The target was a DUF6894 domain-containing protein from Bradyrhizobium.

Target sequence: MPRYFFHIHDGHSVLDDVGLDLPDISAARTTAIELSGEILKHDVMDPLLHYISWQVEVSDSPELGGRSLFVLQFSVEG

Starting nanobody, numbered sequentially along the chain: EVQLVESGGGVVQPGGSLRLSCAASGFTSIFGNMYWYRQAAGIERELIAAIRRSGETAYVDSVKGRFTISRDNSENTMYLQMNSLRAEDTGLYYCARDQIKFDPRGRPVFKKSWGQGTLVTVSS

In silico complex, binder last:
Amino acid sequence: MPRYFFHIHDGHSVLDDVGLDLPDISAARTTAIELSGEILKHDVMDPLLHYISWQVEVSDSPELGGRSLFVLQFSVEG
Amino acid sequence: EVQLVESGGGVVQPGGSLRLSCAASGFTSIFGNMYWYRQAAGIERELIAAIRRSGETAYVDSVKGRFTISRDNSENTMYLQMNSLRAEDTGLYYCARDQIKFDPRGRPVFKKSWGQGTLVTVSS
């Protein structure tokens, strides 16, 4: 199974150096959507952290500068 | 596996300063936000300061301008600089850290880790 890395960018890059073995890119997209939902749910419920803007990048590399397979961008204005 | 250890608490006079530290050990797959909470006697534990994954900081009004949260990524340590301390700042101070992990089925789950607390007493 291919290994996919889920990096989070919200003004600072948090690199996924472990990754997850998934059968294909469609599974990686589903995982990225679920990850984004958990971040959004957590950040929206935080009483101090009202600003929400981030990306979830799915990459083929644990390092910055690998191949970006796709990106999910989220932002909320209040 | 992730353990958080607070230090730097103690007894200080009103108007004084303390610097709290929170050292993390163990591995995490994905970073999350980091927080300081406090618990005074007879009161629920309350969030007082946070630092985002991005490095942005936020504070409750009661500590804003007096407390400063910071982080040293190379040492995996978080700090809380407390200035102009007041009697109402007395309490047990906890650090906390969010993690996003994938469970064995590959689903993302938020987990929050807590330290044991460090006591701050502000008294004349």
């Amino acid at each position: 199974m291919p290994r996919y890395f889920f990096h989070i960018h919200d003004g600072h890059s948090v690199l996924d150096d472990v990754g997850l073995d998934l059968p294909d890119i469609s599974a990686a997209r589903t995982t990225a959507i679920e990850l984004s939902g958990e971040i959004l749910k957590h950040d929206v419920m935080d009483p101090l952290l009202h600003y929400i803007s981030w990306q979830v990048e799915v990459s083929d590399s644990p390092e910055l500068g690998g191949r970006s397979l796709f990106v999910l961008q989220f932002s909320v204005e209040g | 596996e992730v353990q958080l250890v607070e230090s730097g608490g103690g007894v200080v006079q009103p108007g004084g300063s303390l610097r709290l530290s929170c050292a993390a050990s163990g591995f995490t797959s994905i970073f999350g936000n980091m927080y300081w909470y406090r618990q005074a006697a007879g009161i629920e534990r309350e969030l007082i300061a946070a630092i985002r994954r991005s490095g942005e900081t936020a504070y409750v009004d009661s500590v804003k301008g007096r407390f400063t949260i910071s982080r040293d990524n190379s040492e995996n340590t978080m700090y809380l600089q407390m200035n102009s301390l007041r009697a109402e700042d007395t309490g047990l101070y906890y650090c906390a850290r969010d993690q996003i992990k994938f469970d064995p089925r590959g689903r993302p789950v938020f987990k929050k880790s807590w330290g044991q607390g460090t006591l701050v007493t502000v008294s004349s």

All structures and binding effects were computed rather than measured.

## Mutant 1: S54N+F110N

In the starting binder, Ser54 (CDR2) lay against target Asp10 and formed a backbone hydrogen bond with it, while Phe110 (CDR3) rested on target His42. S54N+F110N was computed to be unfavorable, and the starting design was kept. No reliable pose emerged, but losing the aromatic contact may have contributed.

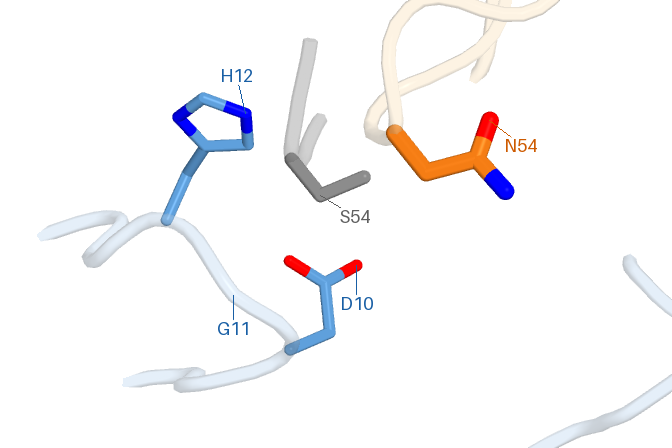
S54N, with the old side chain in gray, the new one in orange and target Asp10, Gly11 and His12 in blue. Throughout, dashed lines are the polar contacts of just the one model drawn; the text counts only contacts that most of the models share.

## Mutant 2: F102L

F102L altered a CDR3 residue seated on target Phe6, Leu20 and Thr31. Computed binding went up, making this the running best. Leu102 kept those partners and added target Leu35, which binder Ile100 no longer touched. Leucine probably fitted this largely hydrophobic patch better than a flat ring.

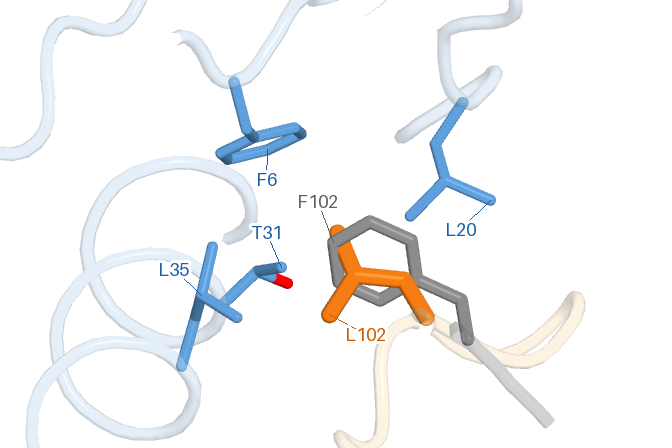
F102L among target Phe6, Leu20, Thr31 and Leu35.

## Mutant 3: I100R

Ile100 (CDR3) contacted the helical target residues Glu38 and Ile39. I100R was expected to reduce affinity greatly and was discarded. The binder could not be placed with confidence. Despite the nearby glutamate, the site seemed to prefer the compact, nonpolar shape of isoleucine.

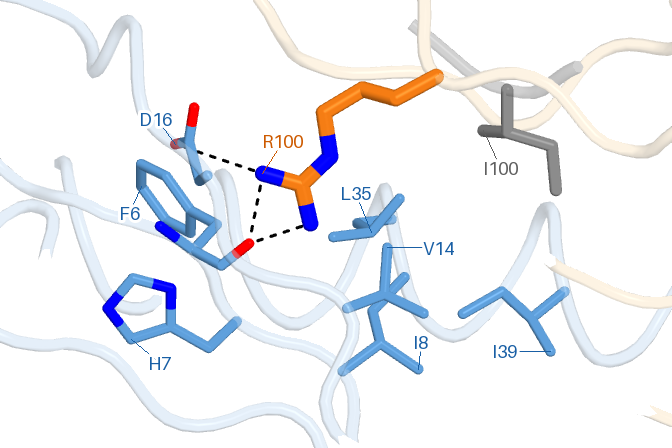
I100R with target residues including Phe6, Ile8, Leu35 and Ile39.

## Mutant 4: N33K+E56R

Asn33 (CDR1) hydrogen-bonded to target Asp43, and Glu56 (CDR2) lay against target Tyr51. N33K+E56R was computed to be favorable and joined F102L in the running best. Lys33 formed salt bridges with target Asp43 and Asp46, bonded to the Leu49 backbone and touched Tyr51, while binder Arg56 met target Leu49. Binder Arg53 lost its salt bridges to target Asp10 and Asp43. Charge pairing by Lys33 plausibly helped, although neither mutation was tested alone.

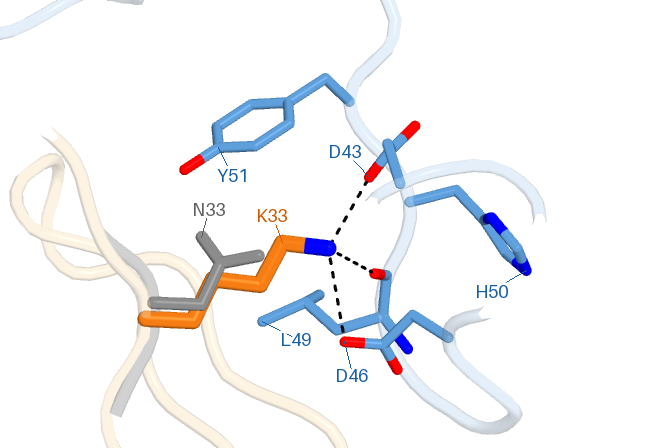
N33K beside target Asp43, Asp46, Leu49 and Tyr51.

## Mutant 5: P108R+F110Q

P108R+F110Q replaced two CDR3 residues: Pro108, nestled against target Glu34, Leu35 and Glu38, and Phe110, on target His42. Computed binding went down sharply, and the pair was dropped. No dependable pose was obtained; flexible polar side chains may have been poor substitutes for rings on this helical surface.

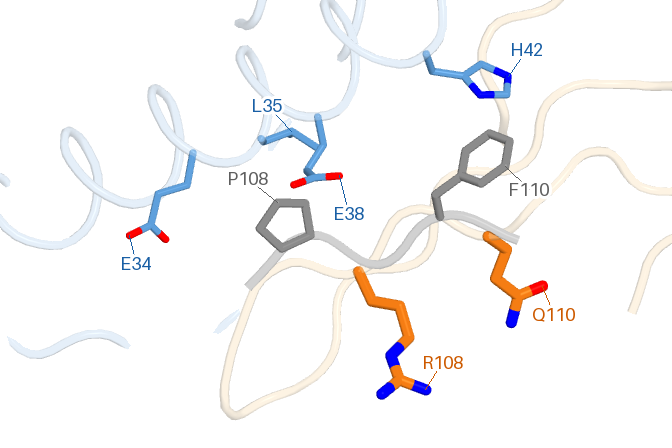
P108R+F110Q with target Glu34, Leu35, Glu38 and His42.

## Mutant 6: S54N+P108K

Binder Ser54 now only grazed target Asp10, Gly11 and His12, whereas Pro108 still sat on target Glu34, Leu35 and Glu38. S54N+P108K was computed to be strongly unfavorable and was not retained. The pose was uncertain. A positive charge at 108 had again accompanied a loss, suggesting that fit mattered more than pairing with the glutamates.

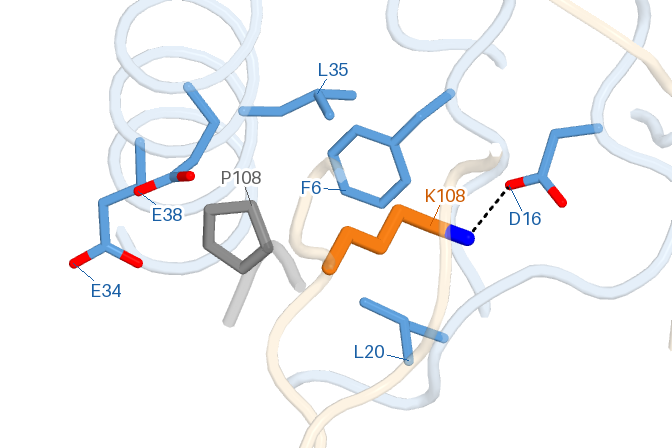
P108K with target residues including Glu34, Leu35 and Glu38.

## Mutant 7: D98L

D98L removed a CDR3 negative charge lying close to another, target Asp46. It was expected to reduce affinity substantially, so Asp98 stayed. Leu98 only brushed target His42, and binder Val60 gained contact with target Leu48. These contacts did not explain the loss.

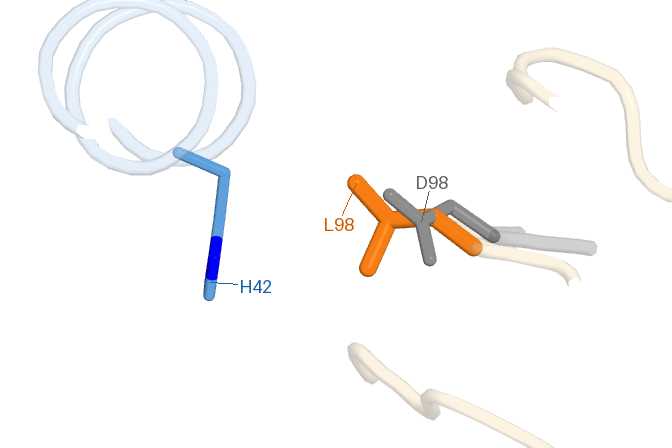
D98L near target His42.

## Mutant 8: R107Y

Arg107 (CDR3) made marginal contact with target Glu34. With R107Y, computed binding went down, and the running best stood. Tyr107 found no stable partner, although binder Ile30 reached target Ile8. Arginine may have offered longer-range attraction to the acidic helix.

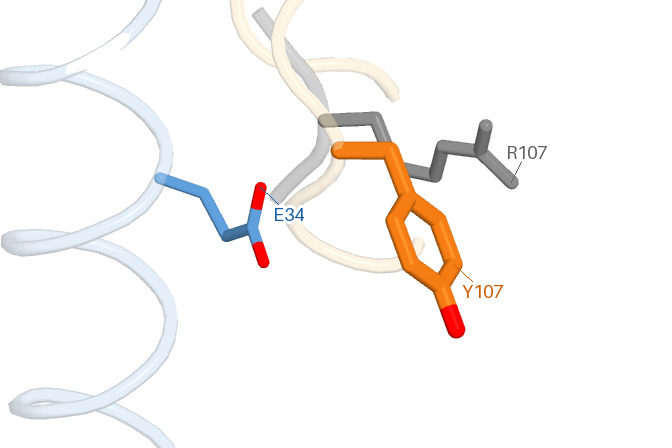
R107Y near target Glu34.

## Mutant 9: R52Y+S54N

In CDR2, Arg52 lay across target Leu49 and Tyr51, and Ser54 skimmed target Asp10, Gly11 and His12. R52Y+S54N was expected to enhance affinity, and both mutations entered the running best. Tyr52 hydrogen-bonded to target Asp46 and pressed against it and Leu49, while Asn54 settled on target Asp10. Some contacts from other binder residues to target Leu49 and Tyr51 disappeared. Tyrosine's ring and hydroxyl probably suited this mixed nonpolar and acidic loop, but the two contributions could not be separated.

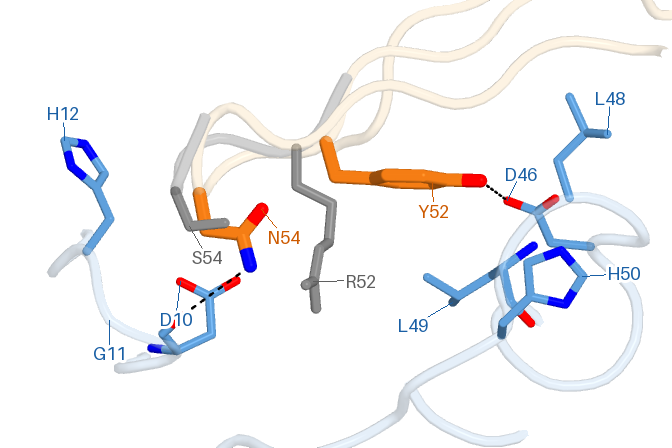
R52Y+S54N with target residues including Asp10, Asp46 and Leu49.

## Mutant 10: R53S+G106P

Arg53 (CDR2) again formed a salt bridge with target Asp10 in the running best, and the backbone of Gly106 (CDR3) bonded to target Thr31. R53S+G106P was computed to be highly unfavorable and was rejected. Ser53 hydrogen-bonded to Asp10, but Pro106 had no lasting contact. The pose shifted, and binder Tyr35 and Tyr52 lost their bonds to target Asp46. Proline, which is rigid and lacks an amide hydrogen, may have distorted CDR3; the missing salt bridge could also have mattered.

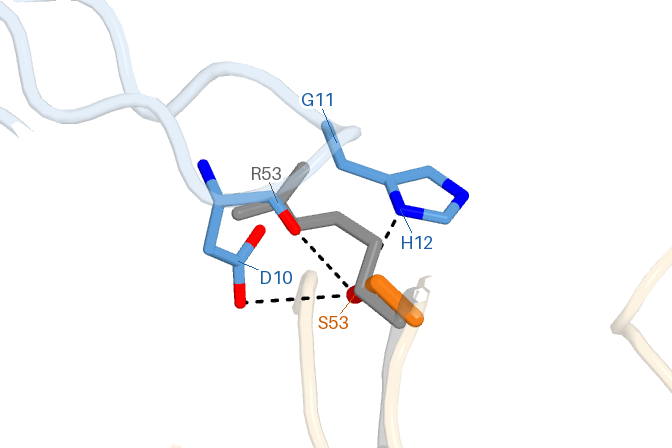
R53S with target Asp10, Gly11 and His12, the old binder laid onto the new pose.

## Mutant 11: R105G

R105G removed a CDR3 side chain that had no persistent target contact. Computed binding was essentially unchanged, and Arg105 was kept. Gly105 just reached target Leu22, and the arginine appeared to contribute little.

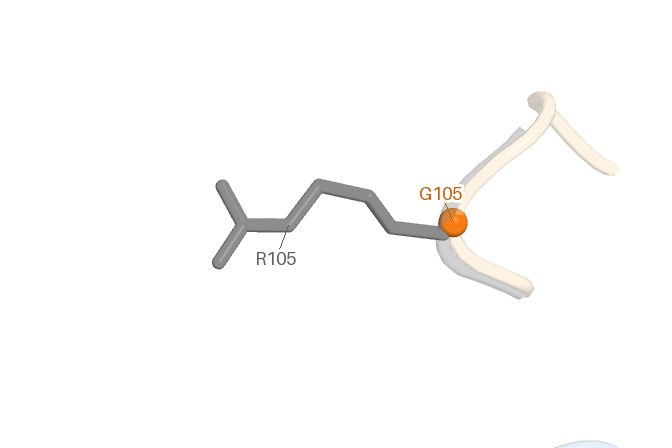
R105G, with no target residue close enough to be drawn.

## Mutant 12: D98L+P108V

Binder Asp98 had no stable target partner at this stage, while Pro108 engaged target Glu34, Leu35 and Glu38. D98L+P108V was expected to reduce affinity markedly and was set aside. No trustworthy pose resulted. Because D98L alone had been costly, the effect of valine could not be judged.

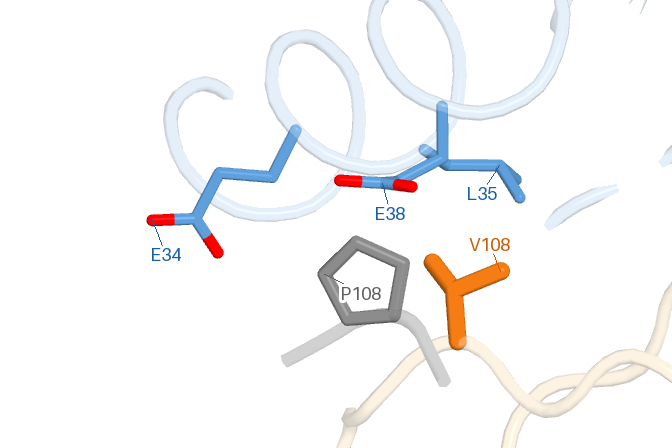
P108V facing target Glu34, Leu35 and Glu38.

## Mutant 13: I30S+I100L

Ile30 (CDR1) lightly touched target Val14, and Ile100 (CDR3) leaned on target Glu38 and Ile39. Computed binding went down steeply with I30S+I100L, so both isoleucines remained. The binding mode was unresolved. Together with I100R, this suggested a need for isoleucine's particular shape at 100, though I30S could also have been responsible.

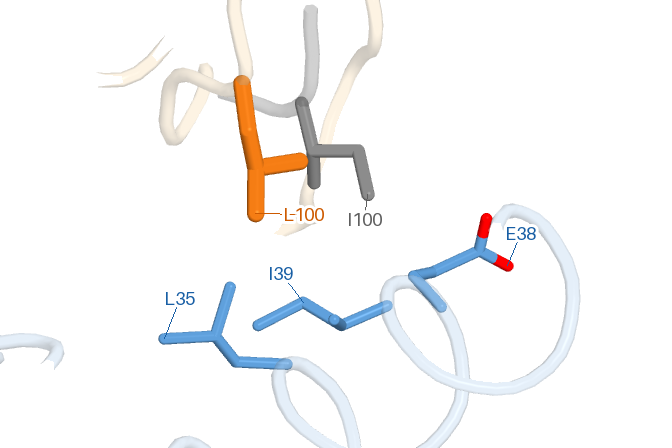
I100L beside target Leu35, Glu38 and Ile39.

## Mutant 14: G106P+P108V

G106P+P108V changed the CDR3 glycine bonded to target Thr31 and the proline on target Glu34, Leu35 and Glu38. The pair was computed to be very unfavorable and was not adopted. In a shifted pose, Pro106 had no steady partner, Val108 retained only Leu35, and binder Tyr35 lost its bond to target Asp46. An altered CDR3 shape may have unsettled the wider interface.

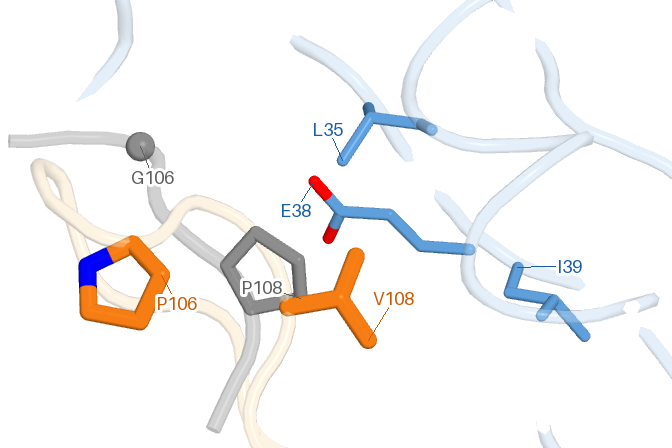
G106P+P108V with target Leu35, Glu38 and Ile39, the old binder laid onto the new pose.

## Mutant 15: R105G+G106P

Binder Arg105 lacked a regular partner, whereas Gly106 bonded to target Thr31. R105G+G106P was expected to reduce affinity greatly, leaving the running best unchanged. Gly105 grazed target Asp16, Val18 and Gly19, and Pro106 contacted target Phe6, Leu20 and Thr31 without the hydrogen bond. The pose moved, separating binder Tyr52 from target Asp46. Since R105G alone had been neutral, G106P was the likely cause.

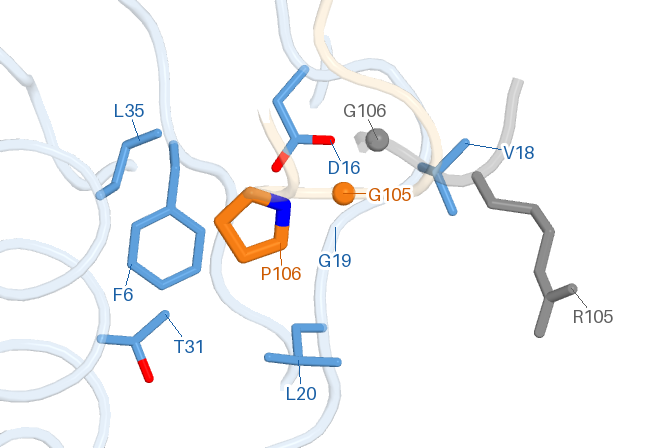
R105G+G106P with target residues including Phe6, Asp16, Leu20 and Thr31, the old binder laid onto the new pose.

## Mutant 16: I30S+P108V

Binder Ile30 lay at the edge of target Val14, and Pro108 covered target Glu34, Leu35 and Glu38. With I30S+P108V, computed binding went far down, and neither mutation was kept. Ser30 made no consistent contact, and Val108 held Leu35 and Glu38 but not Glu34. Binder Gly106 lost its bond to target Thr31, and binder Lys33 its salt bridge to target Asp46. Pro108 may have held the loop in register, although I30S again confounded the comparison.

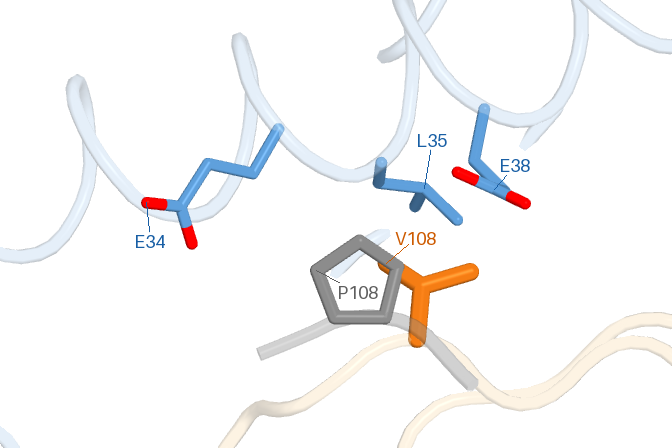
P108V alongside target Glu34, Leu35 and Glu38.

## Mutant 17: G32Y+G106P

Gly32 (CDR1) had no sustained target contact, unlike Gly106 with its bond to target Thr31. G32Y+G106P was computed to be strongly unfavorable and was discarded. Neither new residue engaged the target steadily. Binder Tyr35 lost its bond to target Asp46, and binder Ile100 and Leu102 parted from target Glu38 and Thr31, respectively. This was consistent with proline disrupting CDR3, without excluding an effect of Tyr32.

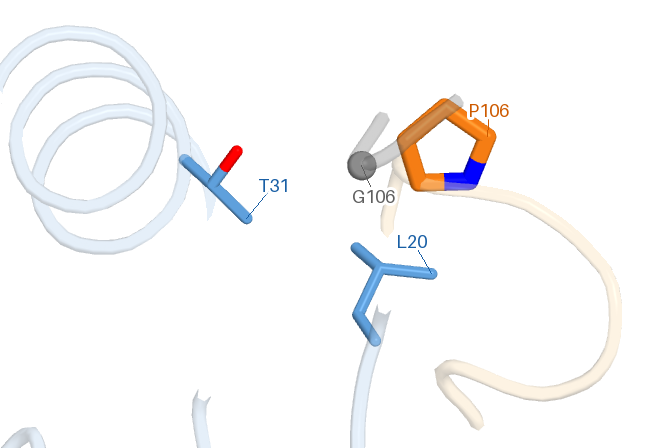
G106P near target Leu20 and Thr31.

## Overall best design

The overall best was mutant 9, carrying N33K+R52Y+S54N+E56R+F102L. Its computed binding was far above that of the starting design, and its interface was predicted with moderate confidence.

Final sequence: EVQLVESGGGVVQPGGSLRLSCAASGFTSIFGKMYWYRQAAGIERELIAAIYRNGRTAYVDSVKGRFTISRDNSENTMYLQMNSLRAEDTGLYYCARDQIKLDPRGRPVFKKSWGQGTLVTVSS

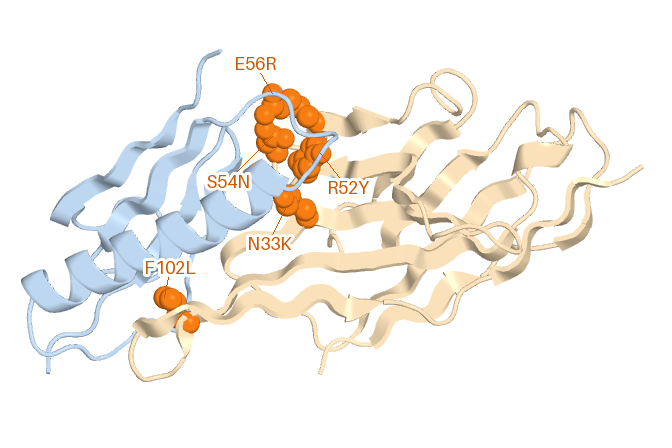
The final complex, with the target in pale blue, the binder in pale orange and side chains that differ from the start as orange spheres.

The predictions favored a closely fitting, largely nonpolar CDR3 on the target's helical face: Ile100 on target Glu38 and Ile39, Pro108 on target Glu34, Leu35 and Glu38, and Phe110 on target Glu38 and His42. Leucine was preferred to phenylalanine at binder position 102, and glycine at 106 supplied a backbone bond to target Thr31.

At the target's aspartates, the predictions favored positive charges and hydrogen-bond donors: binder Lys33 for Asp43 and Asp46, binder Tyr35 and Tyr52 for Asp46, and binder Arg53, with Asn54 alongside, for Asp10. Binder Leu47 and Ala58 gave nonpolar cover to target Leu48.

The predictions argued against arginine at binder position 100, leucine at 98, proline at 106 and tyrosine at 107. Replacing Ile30, Pro108 or Phe110 also lowered computed binding each time, though only in paired mutants. Added positive charge accompanied a gain near target Asp43 and Asp46, but large losses wherever it replaced nonpolar residues facing Glu34 and Glu38.